Side-chain swaps in a nanobody against a DUF7352 domain protein

Target, a DUF7352 domain-containing protein from Bacteroidota: MNTIHKFILPMKEESTITMPFGARIIKGENQEGFVAIWAIINTAAPSVDRHFRLYKTGQEIKETPEKLVFIGRADIHVGMDIGMHIFELI

Starting nanobody: EVQLQESGGGLVQAGGSLRLSCAASGSISSIEATGWYRQAPGKQREVVAVIYSDGDTWYVDSVKGRFTISRDNAKNTVYLQMNSLKPEDTAVYYCNVMRDYGADGREWGKGTLVTVSS

Computed backbone of the complex, before any changes:
């Protein structure tokens, strides 16, 4: 069955998330102080690992930029708004 | 549905310690992360600490080394140990959870008041 699932990204620079194979990420944003992504998935697909990067505005990006696919931005309030930029590493 | 109850707030002198509790009940198997938040008068609610289902933690820089988030799975309770408290930590503290799949967001509870006197 095709449906939309939400996946929580830890608030750290590098993370790996297990997702159904072929998941198509459609959005990334702040939800209630968490960094979340949404993807169209097939519930029958086998699981694979996918790799993500979070960068704040002004943070050095050590990955080759061409390997990063932008997903979205999450504004997290921690006494000030911090913009977390969400990427998948290909 | 997940029900959350915050507790453990109080009045404490600067340098003191408190431990907050966030007890969860209901459909808790779907919880992927639990967060502690705080809101001081006239300020926006801010994220303080998060614990994820895999045990990873995150802290805002202003509390690193002073606050520790932890989970007791037997009691379905997440704790925030607050040490070396400062007057700027004075706020109402709330917990909230993030779940896979289910409905987005939750209504915030009443929280638990922490007052740190100088």
């Amino acid at each position: 069955m095709n449906t939309i699932h939400k996946f929580i990204l830890p608030m750290k620079e590098e993370s790996t998330i297990t997702m159904p194979f072929g998941a198509r990420i459609i959005k990334g944003e702040n939800q209630e102080g968490f960094v979340a992504i949404w993807a169209i998935i097939n519930t029958a697909a086998p699981s694979v690992d996918r790799h993500f990067r979070l960068y704040k505005t002004g943070q050095e990006i050590k990955e080759t930029p061409e390997k990063l696919v932008f997903i979205g931005r999450a504004d997290i309030h921690v006494g000030m708004d911090i913009g977390m930029h969400i990427f998948e590493l290909i | 549905e997940v029900q959350l109850q915050e507790s453990g707030g109080g009045l404490v002198q600067a340098g003191g310690s408190l431990r907050l509790s966030c007890a969860a009940s209901g459909s808790i198997s779907s919880i992927e992360a639990t967060g502690w938040y705080r809101q001081a008068p006239g300020k926006q609610r801010e994220v303080v600490a998060v614990i994820y289902s895999d045990g990873d933690t995150w802290y805002v820089d202003s509390v690193k080394g002073r606050f520790t988030i932890s989970r007791d799975n037997a009691k379905n309770t997440v704790y925030l140990q607050m040490n070396s408290l400062k007057p700027e930590d004075t706020a109402v503290y709330y917990c909230n959870v993030m779940r896979d799949y289910g409905a987005d967001g939750r209504e915030w509870g009443k929280g638990t008041l922490v007052t740190v006197s100088s």

The site combines target strand residues, including Lys6, Ile8, Gln31, Phe34 and His77, with loop residues Pro10 to Lys12, Glu32, Gly33, Val78 and Gly79. Numbering runs sequentially along each chain, without an antibody scheme. All structures and binding outcomes here are computed, not measured. Each round makes one swap in the parent sequence, the best nanobody so far, and is judged against it.

1. Asp56 in CDR2 forms a salt bridge with target Lys12. Is Asp56Tyr a help, a hindrance, or neither?

Prediction: A help. Tyrosine lies against target Pro10, Met11 and Lys12 and hydrogen-bonds to the Met11 backbone, while nanobody Asp100 gains a backbone bond with target Lys6. Covering the loop probably outweighs an exposed charge pair. The swap is kept.

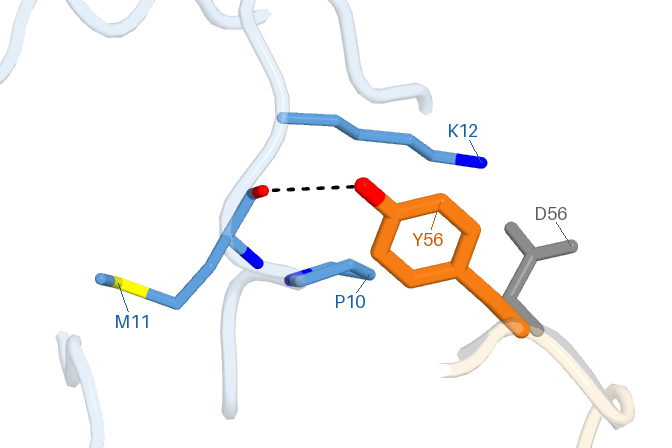
Asp56Tyr beside target Pro10, Met11 and Lys12, with the old side chain gray, the new one orange and target residues blue. In every panel, a dashed line is a polar contact in that particular model; only those that persist from model to model count as bonds in the text.

2. Met98 in CDR3 rests on target Lys6, Ile8, Gln31 and Phe34. Should we expect Met98Gln to boost binding?

Prediction: No, expect little change. Glutamine still touches Ile8 and Phe34, and hydrogen-bonds to Lys6 and the Gln31 backbone. Polar bonds may offset the lost hydrophobic contact. The parent sequence stands.

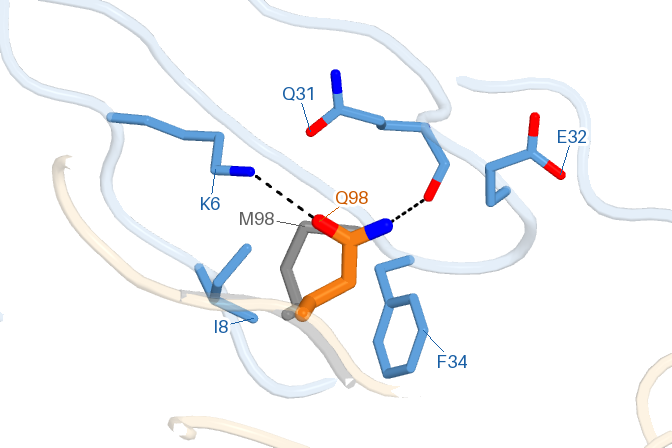
Met98Gln with target Lys6, Ile8, Gln31, Glu32 and Phe34.

3. Trp58 in CDR2 contacts target Met11 and Val78. Should Trp58Gln worry a designer or reassure one?

Prediction: It should worry one, as binding is expected to worsen greatly. No reliable binding arrangement emerges. A flexible amide is probably a poor substitute for a ring against these hydrophobic residues. Trp58 stays.

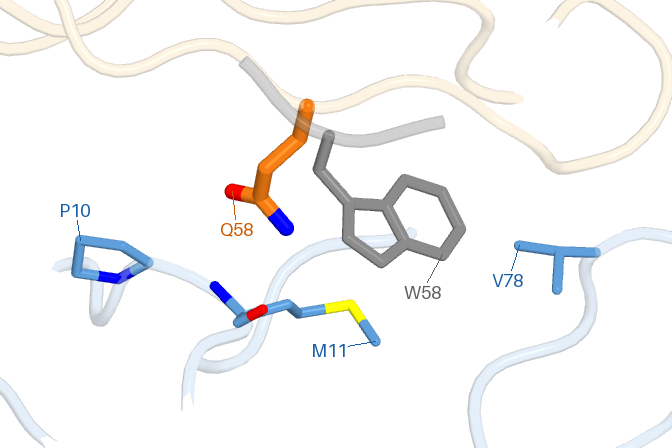
Trp58Gln with target Pro10, Met11 and Val78.

4. Tyr52 in CDR2 sits against target Ile8 and Pro10 and hydrogen-bonds to the Met11 backbone. How would you characterise the outcome of Tyr52Lys?

Prediction: Severely impaired binding. The nanobody cannot be placed with confidence. Lysine lacks the flat face and hydroxyl that seem to suit this nonpolar patch and its backbone partner. The swap is dropped.

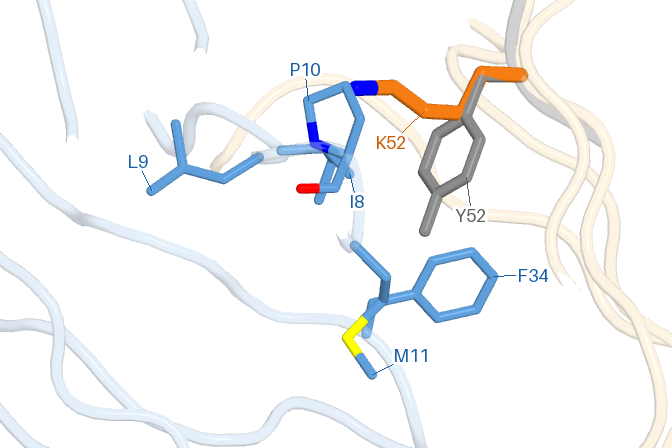
Tyr52Lys, laid onto the parent sequence's pose, with target Ile8, Leu9, Pro10, Met11 and Phe34.

5. The nanobody's Glu32, in CDR1, only grazes target Ile8. Is Glu32Leu worth pursuing?

Prediction: Not for binding, which is about the same. Leucine settles against Ile8, but nanobody Tyr56 loses its packing on target Met11, so gain and loss may cancel. The parent sequence is unchanged.

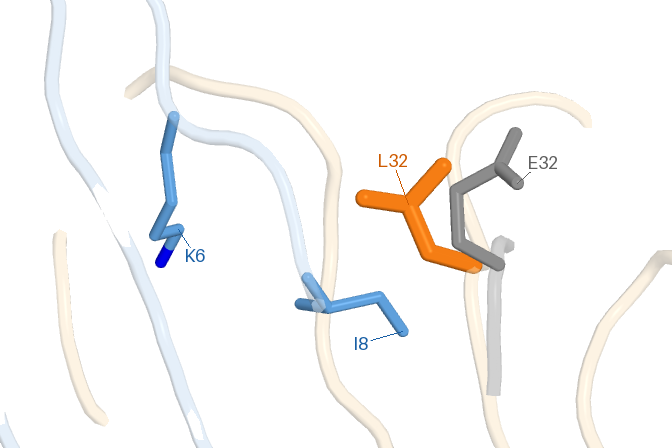
Nanobody Glu32Leu near target Lys6 and Ile8.

6. Arg106 in CDR3 has no lasting contact with the target. Is Arg106Pro harmful or helpful to the complex?

Prediction: Helpful. Proline meets target Glu32 and Phe34. Nanobody Asn96 also reaches Phe34 as Val50 leaves it, Tyr37 shifts its packing from target Glu32 to Gly33, Glu46 gains contact with target Gly79, and Met98 releases target Lys6. The compact ring probably fits this surface and may steady CDR3. The swap is carried forward.

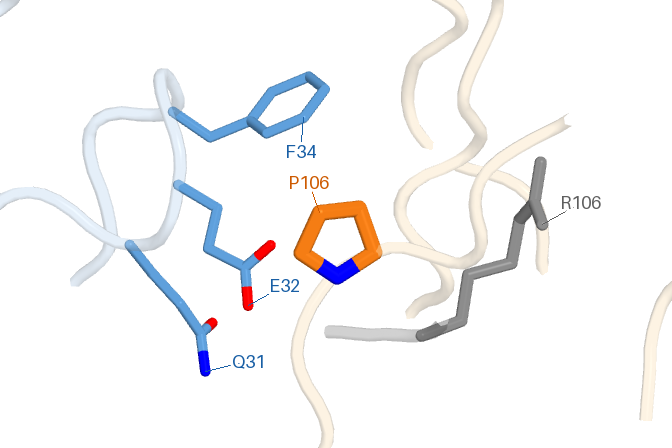
Arg106Pro with target Gln31, Glu32 and Phe34, the earlier nanobody laid onto the new pose.

7. Trp58 in CDR2 still lies against target Met11 and Val78. What is your verdict on Trp58Tyr: help, hindrance, or neither?

Prediction: A help. Tyrosine keeps the same partners, although nanobody Tyr37 loses its hydrogen bond to the target Glu32 backbone. The smaller ring may fit more comfortably, but the contacts do not explain the gain. Tyr58 joins the parent sequence.

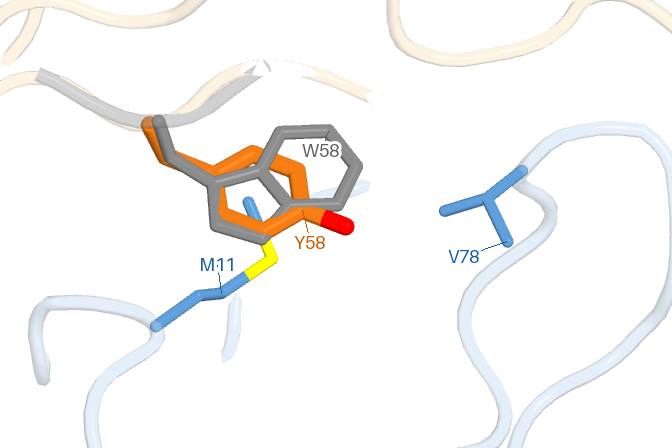
Trp58Tyr with target Met11 and Val78.

8. Gly102 in CDR3 just brushes target Lys6. Should we expect Gly102Ser to boost binding?

Prediction: Yes, a boost is likely. Serine makes no persistent target contact, but the backbone hydrogen bond to Lys6 passes from nanobody Asp104 to Ala103. The benefit may be indirect, since serine restricts a loop more than glycine does. The swap is kept.

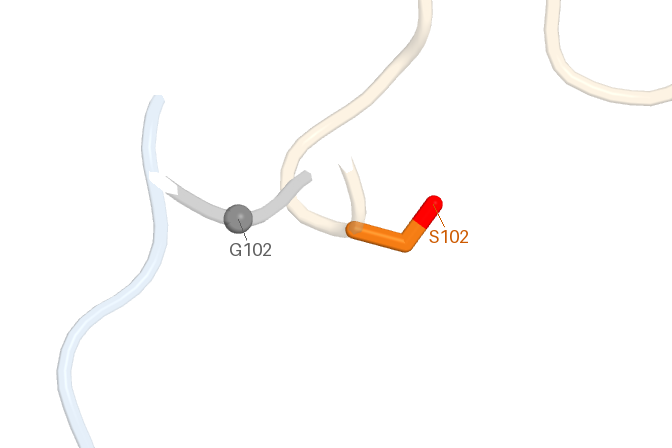
Gly102Ser, with no target residue near enough to be drawn.

9. Tyr58 in CDR2 now rests on target Met11. Is Tyr58Phe cause for concern or for optimism?

Prediction: Neither, as it seems to leave binding alone. Phenylalanine touches target Met11 and Val78, which suggests that the ring matters and the hydroxyl is dispensable. Tyr58 remains.

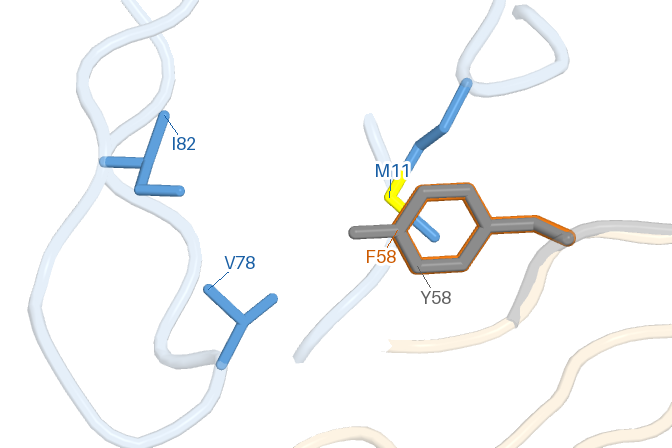
Tyr58Phe with target Met11, Val78 and Ile82.

10. Tyr56 in CDR2 covers target Pro10, Met11 and Lys12 and bonds to the Met11 backbone. How would you characterise the outcome of Tyr56Asp?

Prediction: Greatly impaired binding. Aspartate restores its salt bridge with Lys12, but nanobody Asp54 loses its own, and the ring's contacts vanish. The acids may compete for the lysine while leaving the loop uncovered. The swap is discarded.

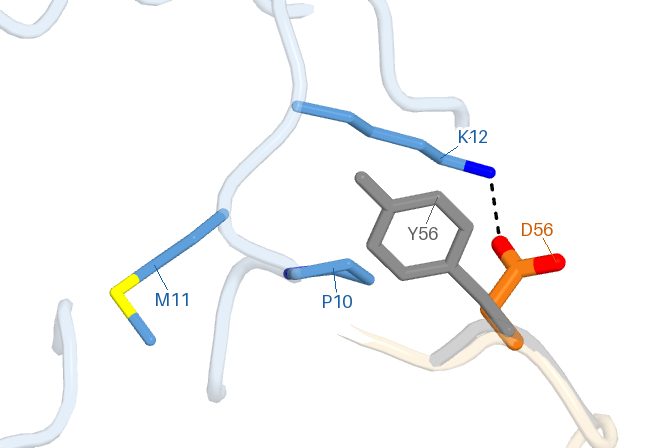
Tyr56Asp with target Pro10, Met11 and Lys12.

11. Tyr56 again starts against the target loop from Pro10 to Lys12. Is Tyr56Gln worth pursuing?

Prediction: No, it is modelled to bind far worse. Glutamine touches Pro10 and Lys12 and hydrogen-bonds to the latter, but Met11 contact is lost, along with the salt bridge from nanobody Asp54. Since a neutral residue also suffers, the missing tyrosine probably matters more than charge. Tyr56 stays.

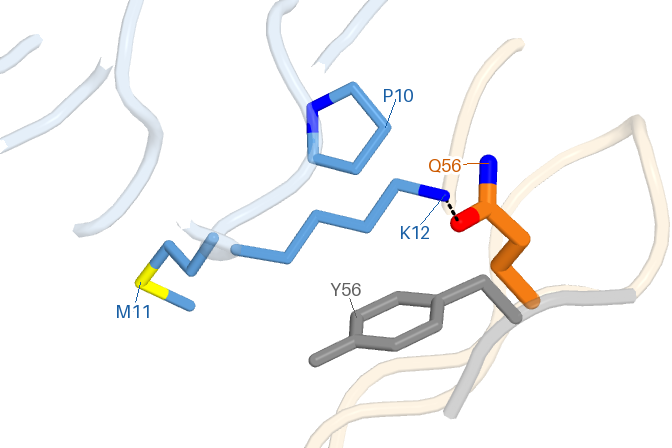
Tyr56Gln with target Pro10, Met11 and Lys12.

12. Asp104 in CDR3 hydrogen-bonds through its backbone to target Gln31. Is Asp104Arg harmful or helpful?

Prediction: Neither; roughly neutral. The backbone at 104 now bonds to target Lys6. Nanobody Ala103 loses its bond to that lysine while Tyr101 gains one, and nanobody Glu32 reaches target Ile8. Reversing the charge probably matters little because this position works through its backbone. The parent sequence stands.

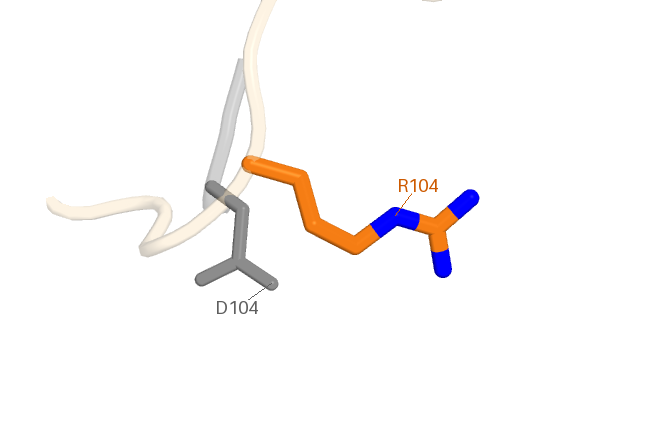
Asp104Arg, with no target residue near enough to be drawn.

13. Gly105 in CDR3 makes only glancing contact with target Lys6 and Gln31. Is Gly105Asp a help, a hindrance, or neither?

Prediction: A major hindrance. Aspartate engages them no better, and the backbone bonds from nanobody Ala103 and Asp104 disappear, as does the Asp54 salt bridge. Nanobody Glu32 and Val50 pick up contacts with target Ile8 and Phe34, respectively, without compensating. The loop may need glycine's small size or flexibility. Gly105 is retained.

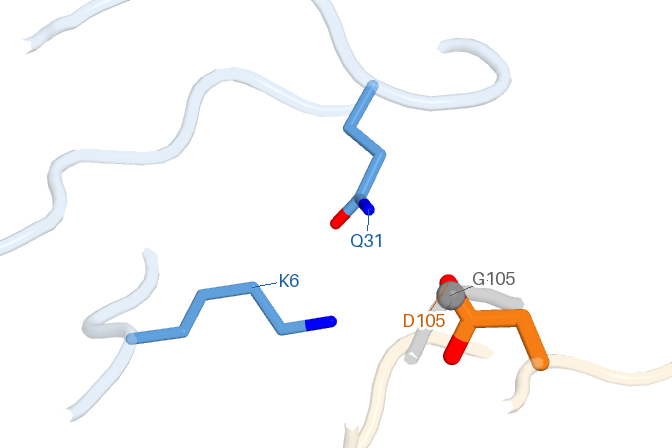
Gly105Asp near target Lys6 and Gln31.

14. Ala33 in CDR1 touches target Phe34. Should we expect Ala33Leu to boost binding?

Prediction: No, expect a steep decline. Leucine reaches target Ile8 as well as Phe34, but framework Glu46 loses its packing against target Gly79. The extra bulk may keep the nanobody from seating properly. The swap is dropped.

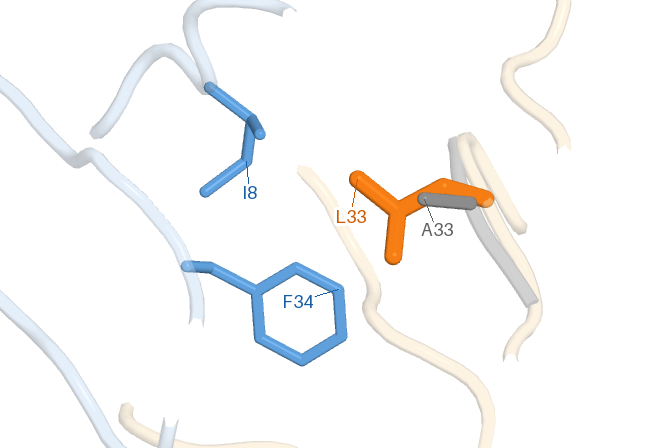
Ala33Leu with target Ile8 and Phe34.

15. Tyr52 in CDR2 still contacts target Ile8, Pro10 and the Met11 backbone. Should Tyr52Ser be feared or welcomed?

Prediction: Feared, as binding is expected to fall sharply. No dependable complex is found. Serine keeps a hydroxyl but is probably too short to reach the backbone or cover the patch; like lysine, it has no ring. Tyr52 stays.

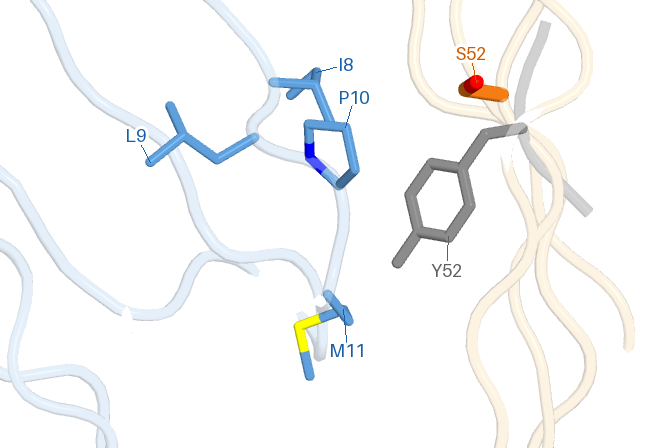
Tyr52Ser with target Ile8, Leu9, Pro10 and Met11.

16. Pro106 in CDR3 sits against target Glu32 and Phe34. How would you characterise the outcome of Pro106Gln?

Prediction: Impaired binding. Glutamine keeps only Phe34, and the nanobody shifts. Its Arg45 engages target Glu32 and Gly33, and Tyr52 reaches Lys12, but Ala33, Tyr37 and Gln44 lose links to target Phe34, Gly33 and His77, respectively. Proline's rigidity may hold an arrangement that flexible glutamine or arginine cannot. Pro106 remains.

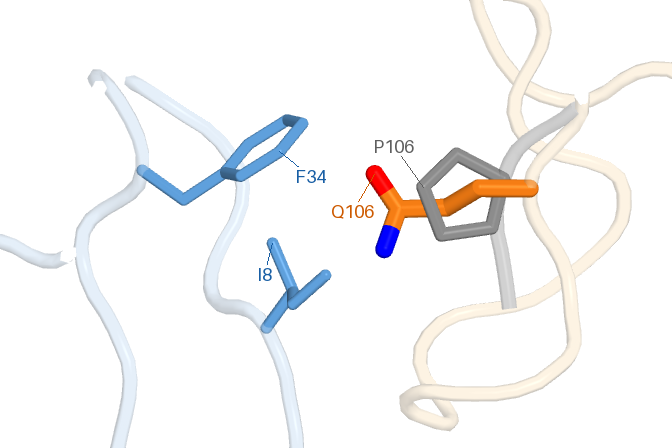
Pro106Gln with target Ile8 and Phe34, the earlier nanobody laid onto the new pose.

The best design overall carries Asp56Tyr, Trp58Tyr, Gly102Ser and Arg106Pro. It is predicted to bind far better than the starting nanobody, with a confidently modelled interface.

Final nanobody: EVQLQESGGGLVQAGGSLRLSCAASGSISSIEATGWYRQAPGKQREVVAVIYSDGYTYYVDSVKGRFTISRDNAKNTVYLQMNSLKPEDTAVYYCNVMRDYSADGPEWGKGTLVTVSS

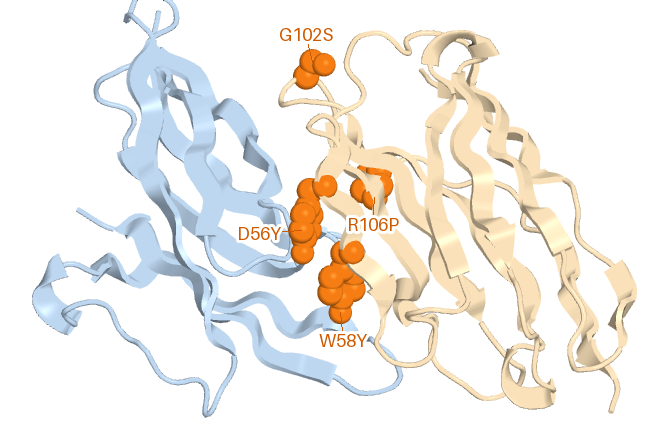
The whole final complex, with the target pale blue, the nanobody pale orange and side chains that differ from the start as orange spheres.

What does this target want from a binder? The predictions favor aromatic CDR2 side chains over the target's Ile8 to Lys12 stretch: tyrosine at 52 and 56, each also bonding to the Met11 backbone, and tyrosine or phenylalanine at 58. Nanobody Asp54 supplies the charge partner for Lys12. Around target Phe34, they favor small alanine at 33 and proline at 106, with methionine or glutamine at 98. CDR3 meets target Lys6 and Gln31 largely through its backbone, doing best with serine at 102 and glycine at 105, while 104 tolerates either charge. Framework Gln44, Glu46, Val47 and Val60 contact target His77 to Gly79, and Tyr37 and Trp108 meet target Gly33 and Glu32, though no swap tests these positions.

The predictions argue against trading the CDR2 rings for polar or charged chains, adding bulk at 33, placing aspartate at 105, or assuming that an extra contact means tighter binding.